# Mutating a nanobody against a CELSR3 cadherin domain

The surface covered by this nanobody consisted of an exposed strand and a neighboring, largely hydrophobic loop, with an arginine to one side. It belonged to a cadherin domain of human cadherin EGF LAG seven-pass G-type receptor 3 (CELSR3).

Target sequence: QSAHYSVSVNEDRPMGSTIVVISASDDDVGENARITYLLEDNLPQFRIDADSGAITLQAPLDYEDQVTYTLAITARDNGIPQKADTTYVEVMVNDVNDNAPQF

Starting nanobody: EVQLVESGGGLVQPGGSLTLSCAASGFTVSDYTMAWYRQAPGKKRELVAGIIDEDIILYMDSVKGRFTISRDNAKNSVYLQMNSLRAEDTAVYYCARFAEPYHLSLGDVDSWGQGTLVTVSS

A model of the two together, with the target as the first chain:
Amino acid sequence: QSAHYSVSVNEDRPMGSTIVVISASDDDVGENARITYLLEDNLPQFRIDADSGAITLQAPLDYEDQVTYTLAITARDNGIPQKADTTYVEVMVNDVNDNAPQF
Amino acid sequence: EVQLVESGGGLVQPGGSLTLSCAASGFTVSDYTMAWYRQAPGKKRELVAGIIDEDIILYMDSVKGRFTISRDNAKNSVYLQMNSLRAEDTAVYYCARFAEPYHLSLGDVDSWGQGTLVTVSS
């Protein structure tokens, strides 16, 4: 079963910061097998650590440019045959107002 | 000693609302990733919502827009506001603390509460 999650992130999140770590620890991939993580799409704003599954921000987010990103995260084992599972995370960018009232 | 105590469960009609509370002791909730899980009878425990840090909040898609996770650092507590409840939301709801920052997988939970039962029935 593919998991579907939504995560909200403020547009001013610092570059290089970790957003979330999603690890494959259930029966959807091979037990005792080494797990490798990848993002199916090449999104310049995000990177996944192949060993840990940590998703990090690699470019600035801009609410005015793009408000959502769909991350398709695949975990693969190194078994024969290889088992894999894909999780979807929708990243939603929150607009950050500097709190100054506008007239 | 790390303790998580859930409260606020009960019987509610479909479309109704409940607020769940998780009172934490032995640690500071703002230092940890915290989540709500639920387990319906005969089903696996599933992640409902997580609060990773002040800026990152995650929901399972089936509850997004209906449920809101929050925390109150002064009360060292985590909350789950549940609106527009449906029969399929019937479950025991558990508060969870994660050992590692940013982790939200079931295998990464290091402390569970005892659970609070939510029953949605007409």

All structures and changes in binding here were computed, and none was measured. Numbering is sequential along each chain, with no antibody scheme, and every mutation was in the binder.

At the start, binder I57, Y59 and D61 formed backbone hydrogen bonds with target S8, S6 and H4. In CDR2, D53 and D55 made salt bridges to target R13, while CDR3 followed the target loop from T18 to S23. This design was the first baseline, the running best on which mutants were built and judged.

## I56->D, L58->T and S105->N

Together, I56->D, L58->T and S105->N were predicted to be severely damaging. I56 had rested against target R13 and I19, L58 had covered target Y5 and V7, and S105 had hydrogen-bonded to target S23. The mutant could not be placed reliably, possibly because polar side chains suited that hydrophobic patch poorly.

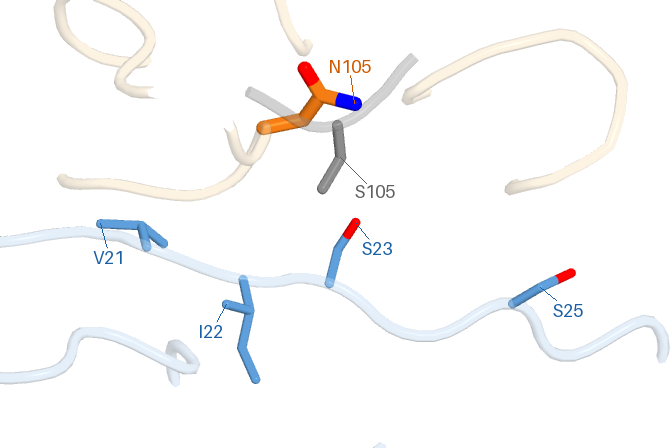
S105->N near target V21, I22, S23 and S25, with the old side chain gray, the new one orange and target residues blue. Only one of the repeated predictions is pictured each time, with dashes for its possible hydrogen bonds; the description keeps to bonds found in a majority of the models.

## T33->V, A99->S and S105->E

The mutant with T33->V, A99->S and S105->E was predicted to be tolerated, and the baseline stayed. Binder positions 33 and 99 had no lasting target contact before or after. E105 leaned on target S23 without serine's hydrogen bonds, while binder Y102 gained one to target R13, perhaps offsetting the loss.

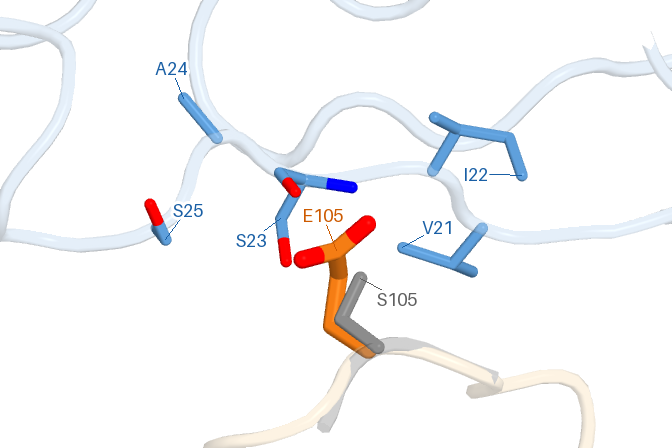
S105->E beside target V21 through S25.

## I56->L, Y102->G and D108->K

Combining I56->L, Y102->G and D108->K was predicted to be damaging. L56 kept target I19 and exchanged R13 for V7 and V9. G102 preserved the backbone bond to target V21 but had no ring to cover T18 and V20, and K108 lost aspartate's hydrogen bond to target S23. Either loss could have contributed.

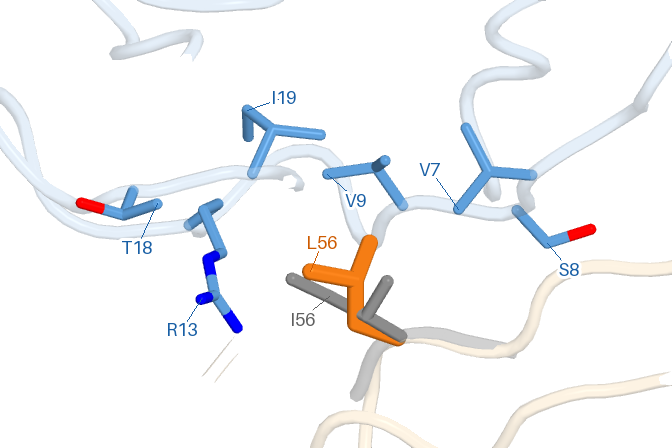
I56->L among target V7, V9, R13 and I19.

## Y59->W

Y59->W was predicted to be tolerated, but was not kept. The backbone bond to target S6 survived, as it needs no particular side chain. The larger ring added packing against target S6 and S8 without evident benefit.

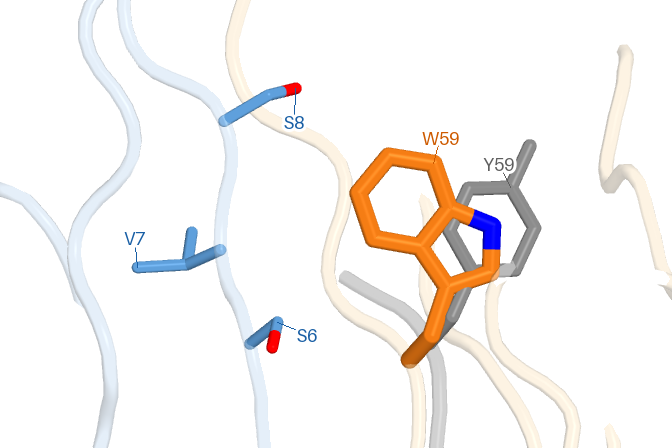
Y59->W alongside target S6, V7 and S8.

## Y59->Q and G107->T

A damaging effect was predicted for Y59->Q with G107->T. Q59 retained the backbone bond to target S6, although binder K64 no longer rested on that serine. T107 lost glycine's glancing contact with target S25. These small changes did not clearly explain the result.

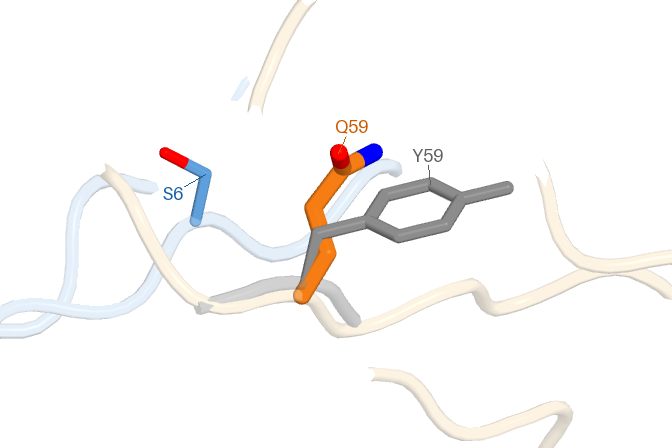
Y59->Q next to target S6.

## D53->S, Y59->G and Y102->F

D53->S, Y59->G and Y102->F were jointly predicted to be highly damaging, and no dependable binding arrangement emerged. Serine removed a charge that had paired with target R13, and flexible glycine may have loosened the backbone facing target S6. Phenylalanine removed only the hydroxyl from the ring that had covered target T18 and V20.

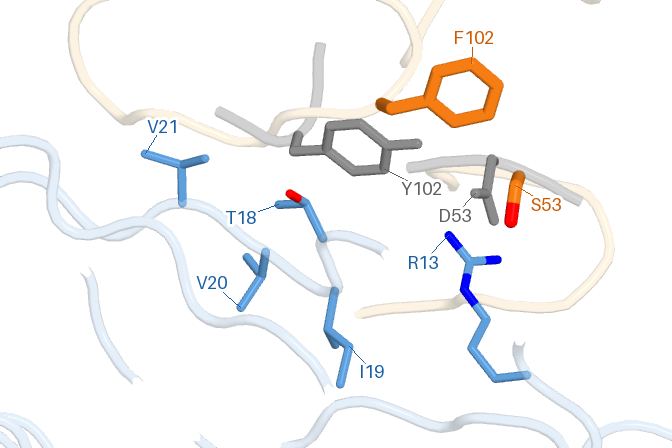
Y102->F and D53->S with target R13 and T18 through V21.

## T33->V

On its own, T33->V was predicted to be advantageous, and it entered the baseline. Neither side chain at this CDR1 position held a persistent target contact, so the interface did not explain the gain. The same hydroxyl-to-methyl swap had brought no net improvement alongside A99->S and S105->E.

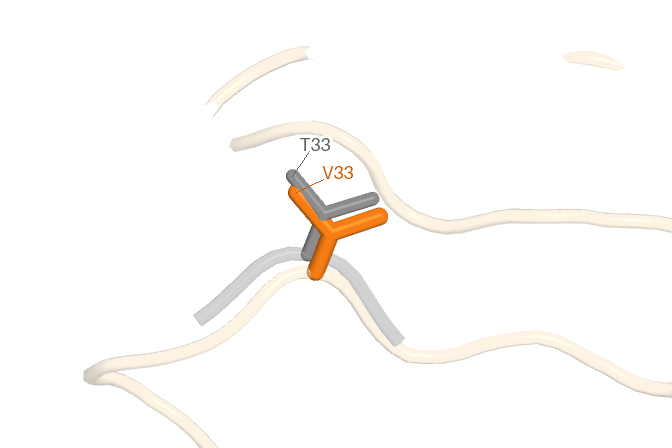
T33->V, with no target residue near enough to draw.

## D55->W

D55->W was predicted to be damaging. Tryptophan still touched target N10, but gave up the hydrogen bond to it and the salt bridge to target R13. This suggested that bulk was a poor substitute for a small acidic group at this polar site.

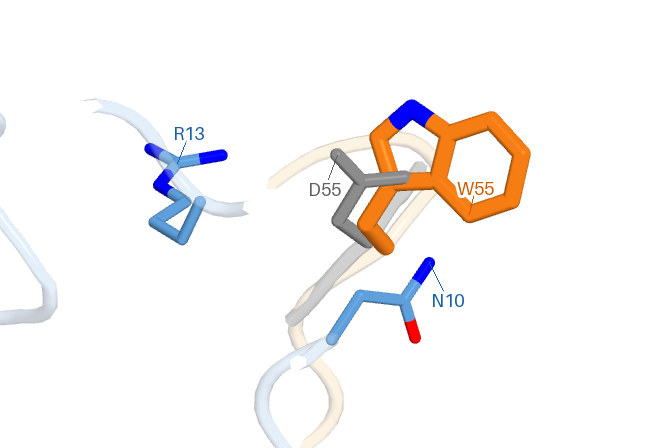
D55->W facing target N10 and R13.

## I52->E, I57->Q and Y59->N

The CDR2 mutations I52->E, I57->Q and Y59->N were predicted to be severely damaging as a set, leaving the nanobody's placement uncertain. Binder I52 had sat against target V20, where burying a charge would probably be costly. The other mutations may have unsettled the backbone pairing with target S8 and S6.

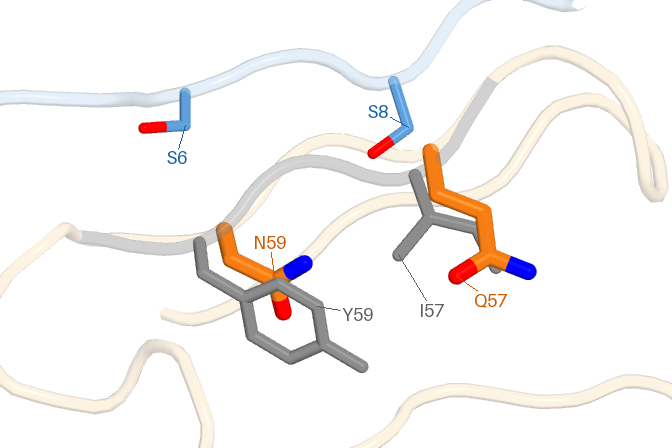
I57->Q and Y59->N opposite target S6 and S8.

## Y102->R and L104->S

Pairing Y102->R with L104->S was predicted to be very damaging. R102 lost tyrosine's packing against target T18 and V20 and its backbone bond to V21, while S104 lost leucine's light touch on target V20 and V21. The nanobody shifted, and its K64, H103 and S105 also shed contacts. This target loop appeared to favor hydrophobic partners.

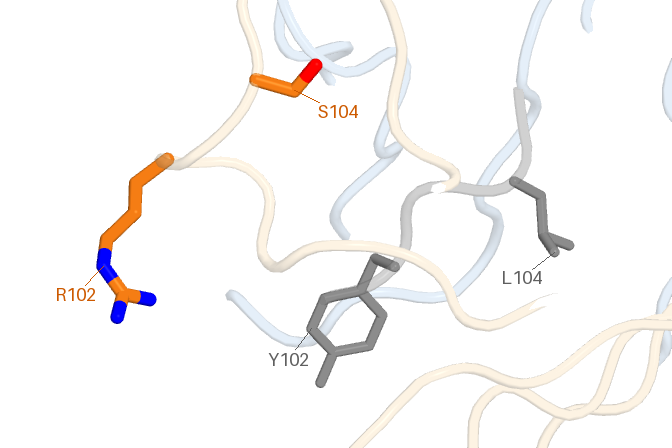
Y102->R and L104->S, with the old binder overlaid on the new pose and no target residue close enough to draw.

## D55->T, I56->V and Y59->G

For D55->T, I56->V and Y59->G, the predicted effect was strongly damaging, with no trustworthy model of the complex. The mutations removed a charge facing target R13, shortened the side chain against target I19 and added flexibility opposite target S6. Their individual effects could not be separated.

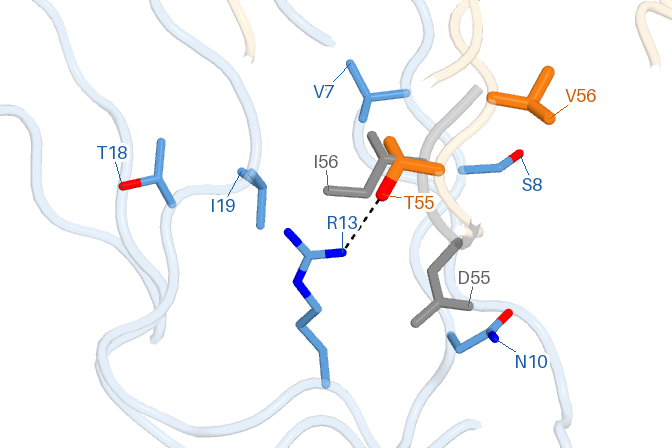
D55->T and I56->V near target V7, N10, R13 and I19.

## D55->N, I57->S and Y59->N

The combination of D55->N, I57->S and Y59->N was predicted to be damaging. Backbone pairing with target S8 and S6 held, although S57 lost an additional bond to S8. N55 kept the hydrogen bond to target N10 but could not form a salt bridge with R13, again suggesting that charge mattered.

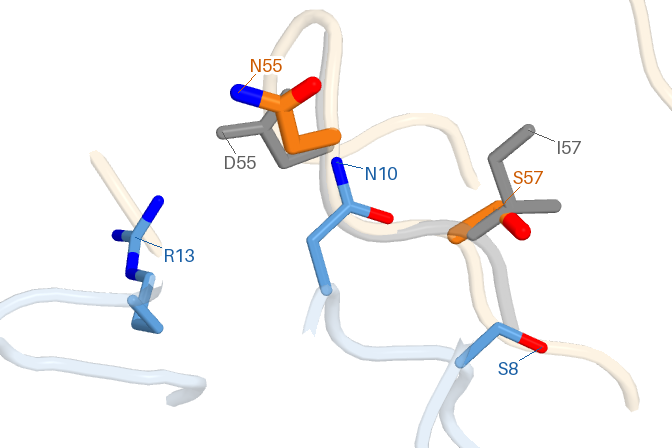
D55->N and I57->S with target S8, N10 and R13.

## D55->Y, Y102->M and H103->L

Introducing D55->Y, Y102->M and H103->L was predicted to be severely damaging. The mutant lacked an acid that had paired with target R13 and the rings that had covered target T18, V20 and V21. It had no reliable pose, perhaps because CDR2 and CDR3 were disturbed at once.

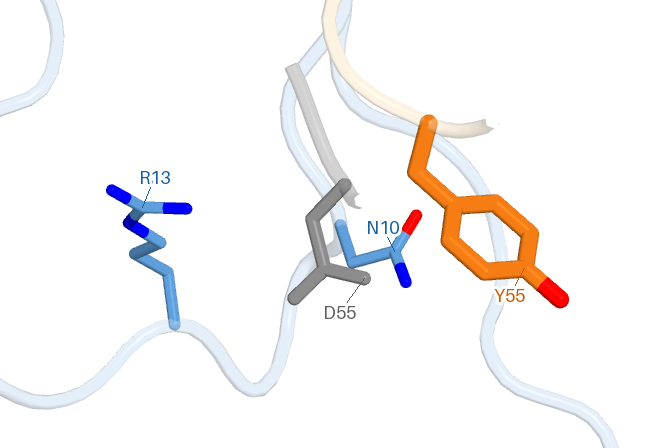
D55->Y beside target N10 and R13.

## D53->E and G107->R

D53->E with G107->R was predicted to be advantageous, and both joined T33->V in the baseline. E53 only grazed target R13, where aspartate had made a salt bridge. Unlike the baseline's glycine, R107 brushed target A24 and D26, and binder I56 gained packing against target V9. That packing, or a positive charge near D26, may have helped, but neither mutation was tested alone.

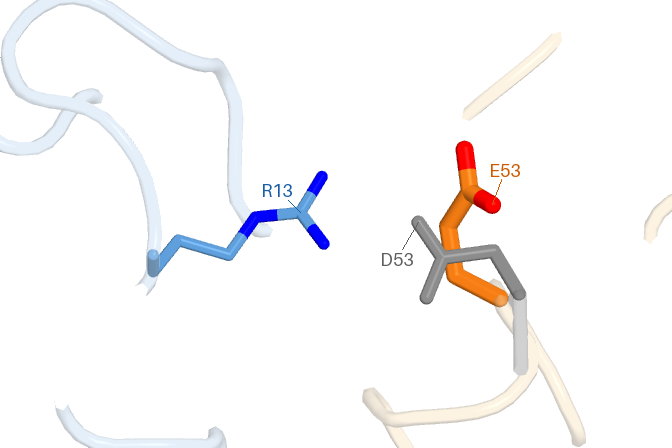
D53->E near target R13.

## D55->N and Y59->L

The mutant carrying D55->N and Y59->L was predicted to be damaging. L59 kept the backbone bond to target S6, and N55 stayed against target N10 but lost the salt bridge to R13. Binder E53 took up a bridge to that arginine without rescuing the mutant.

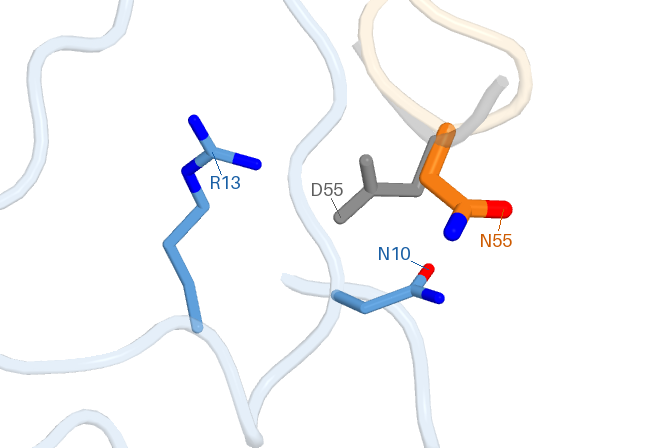
D55->N alongside target N10 and R13.

## S105->R

S105->R was predicted to be tolerated, leaving the baseline unchanged. Arginine traded serine's bond to the backbone of target S23 for one to the backbone of target S52, and lay across V21, I22 and S23. Binder E53 gained a salt bridge to target R13, and binder L104 met target V20. However, binder D55 now sat near target D12, and repulsion may have cancelled the gains.

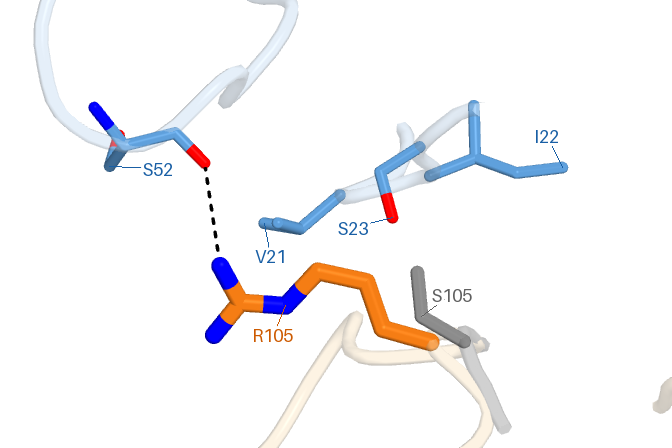
S105->R with target V21, I22, S23 and S52.

## I56->L, F98->M and S105->R

An advantageous effect was predicted for I56->L, F98->M and S105->R, and all were kept. L56 held target I19 and moved from V9 and R13 to V7. R105 replaced serine's bond to target S23 with one to target Y37 and spread over V21 through S23. Binder position 98 had no steady contact either way.

Binder L58 reached target I22, and E53 bridged to target R13. Meanwhile, binder D55 lost its own bridge and its packing against target N10, and I57 lost its backbone pairing with target S8. Broader hydrophobic packing may have outweighed those losses, though no single mutation could be credited.

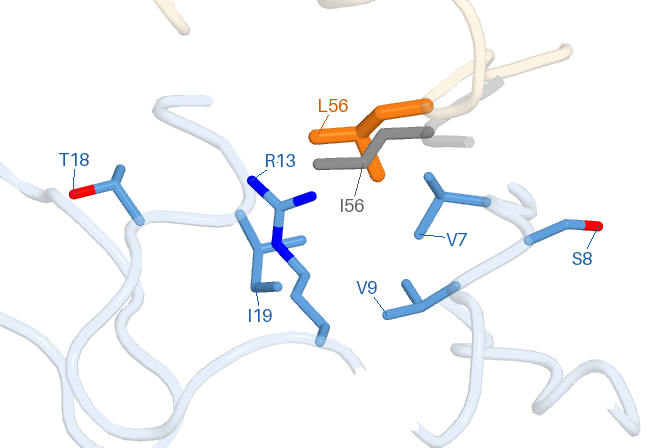
I56->L amid target V7, V9, R13 and I19.

## The resulting design

The best design carried T33->V, D53->E, I56->L, F98->M, S105->R and G107->R. It was predicted to bind far better than the starting nanobody, with a confidently modelled interface.

Final sequence: EVQLVESGGGLVQPGGSLTLSCAASGFTVSDYVMAWYRQAPGKKRELVAGIIEEDLILYMDSVKGRFTISRDNAKNSVYLQMNSLRAEDTAVYYCARMAEPYHLRLRDVDSWGQGTLVTVSS

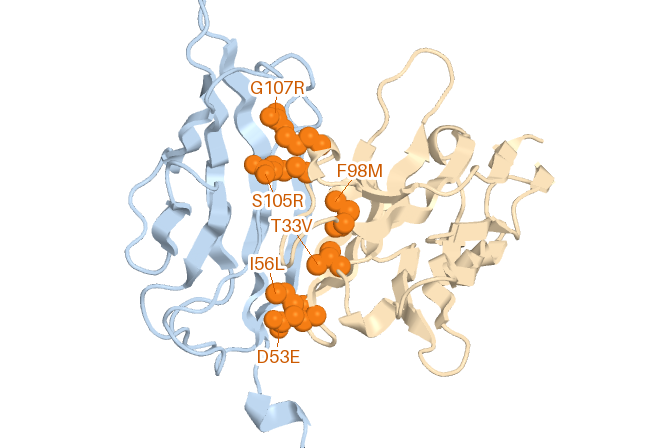
The final complex, with the target pale blue, the binder pale orange and mutated side chains as orange spheres.

## What this target wanted

The predictions favored backbone pairing surrounded by hydrophobic packing. Binder Y59 and D61 paired with target S6 and H4, while binder Y102 and L104 paired with target V21. Nonpolar side chains at binder positions 47, 52, 56, 58 and 60 covered target Y5, V7, I19, V20 and I22.

Around that core, the favored design placed acids at 53 and 55 near target R13 and N10, and a long arginine at 105 across target V21 through S23. Binder K44 and R107 formed salt bridges with target D28 and D26.

The predictions argued against replacing D55, losing the aromatic ring at 59 or 102, and making 52, 56, 58 or 104 polar. Only the D55 warning had support from a single mutation, so the others remained less certain.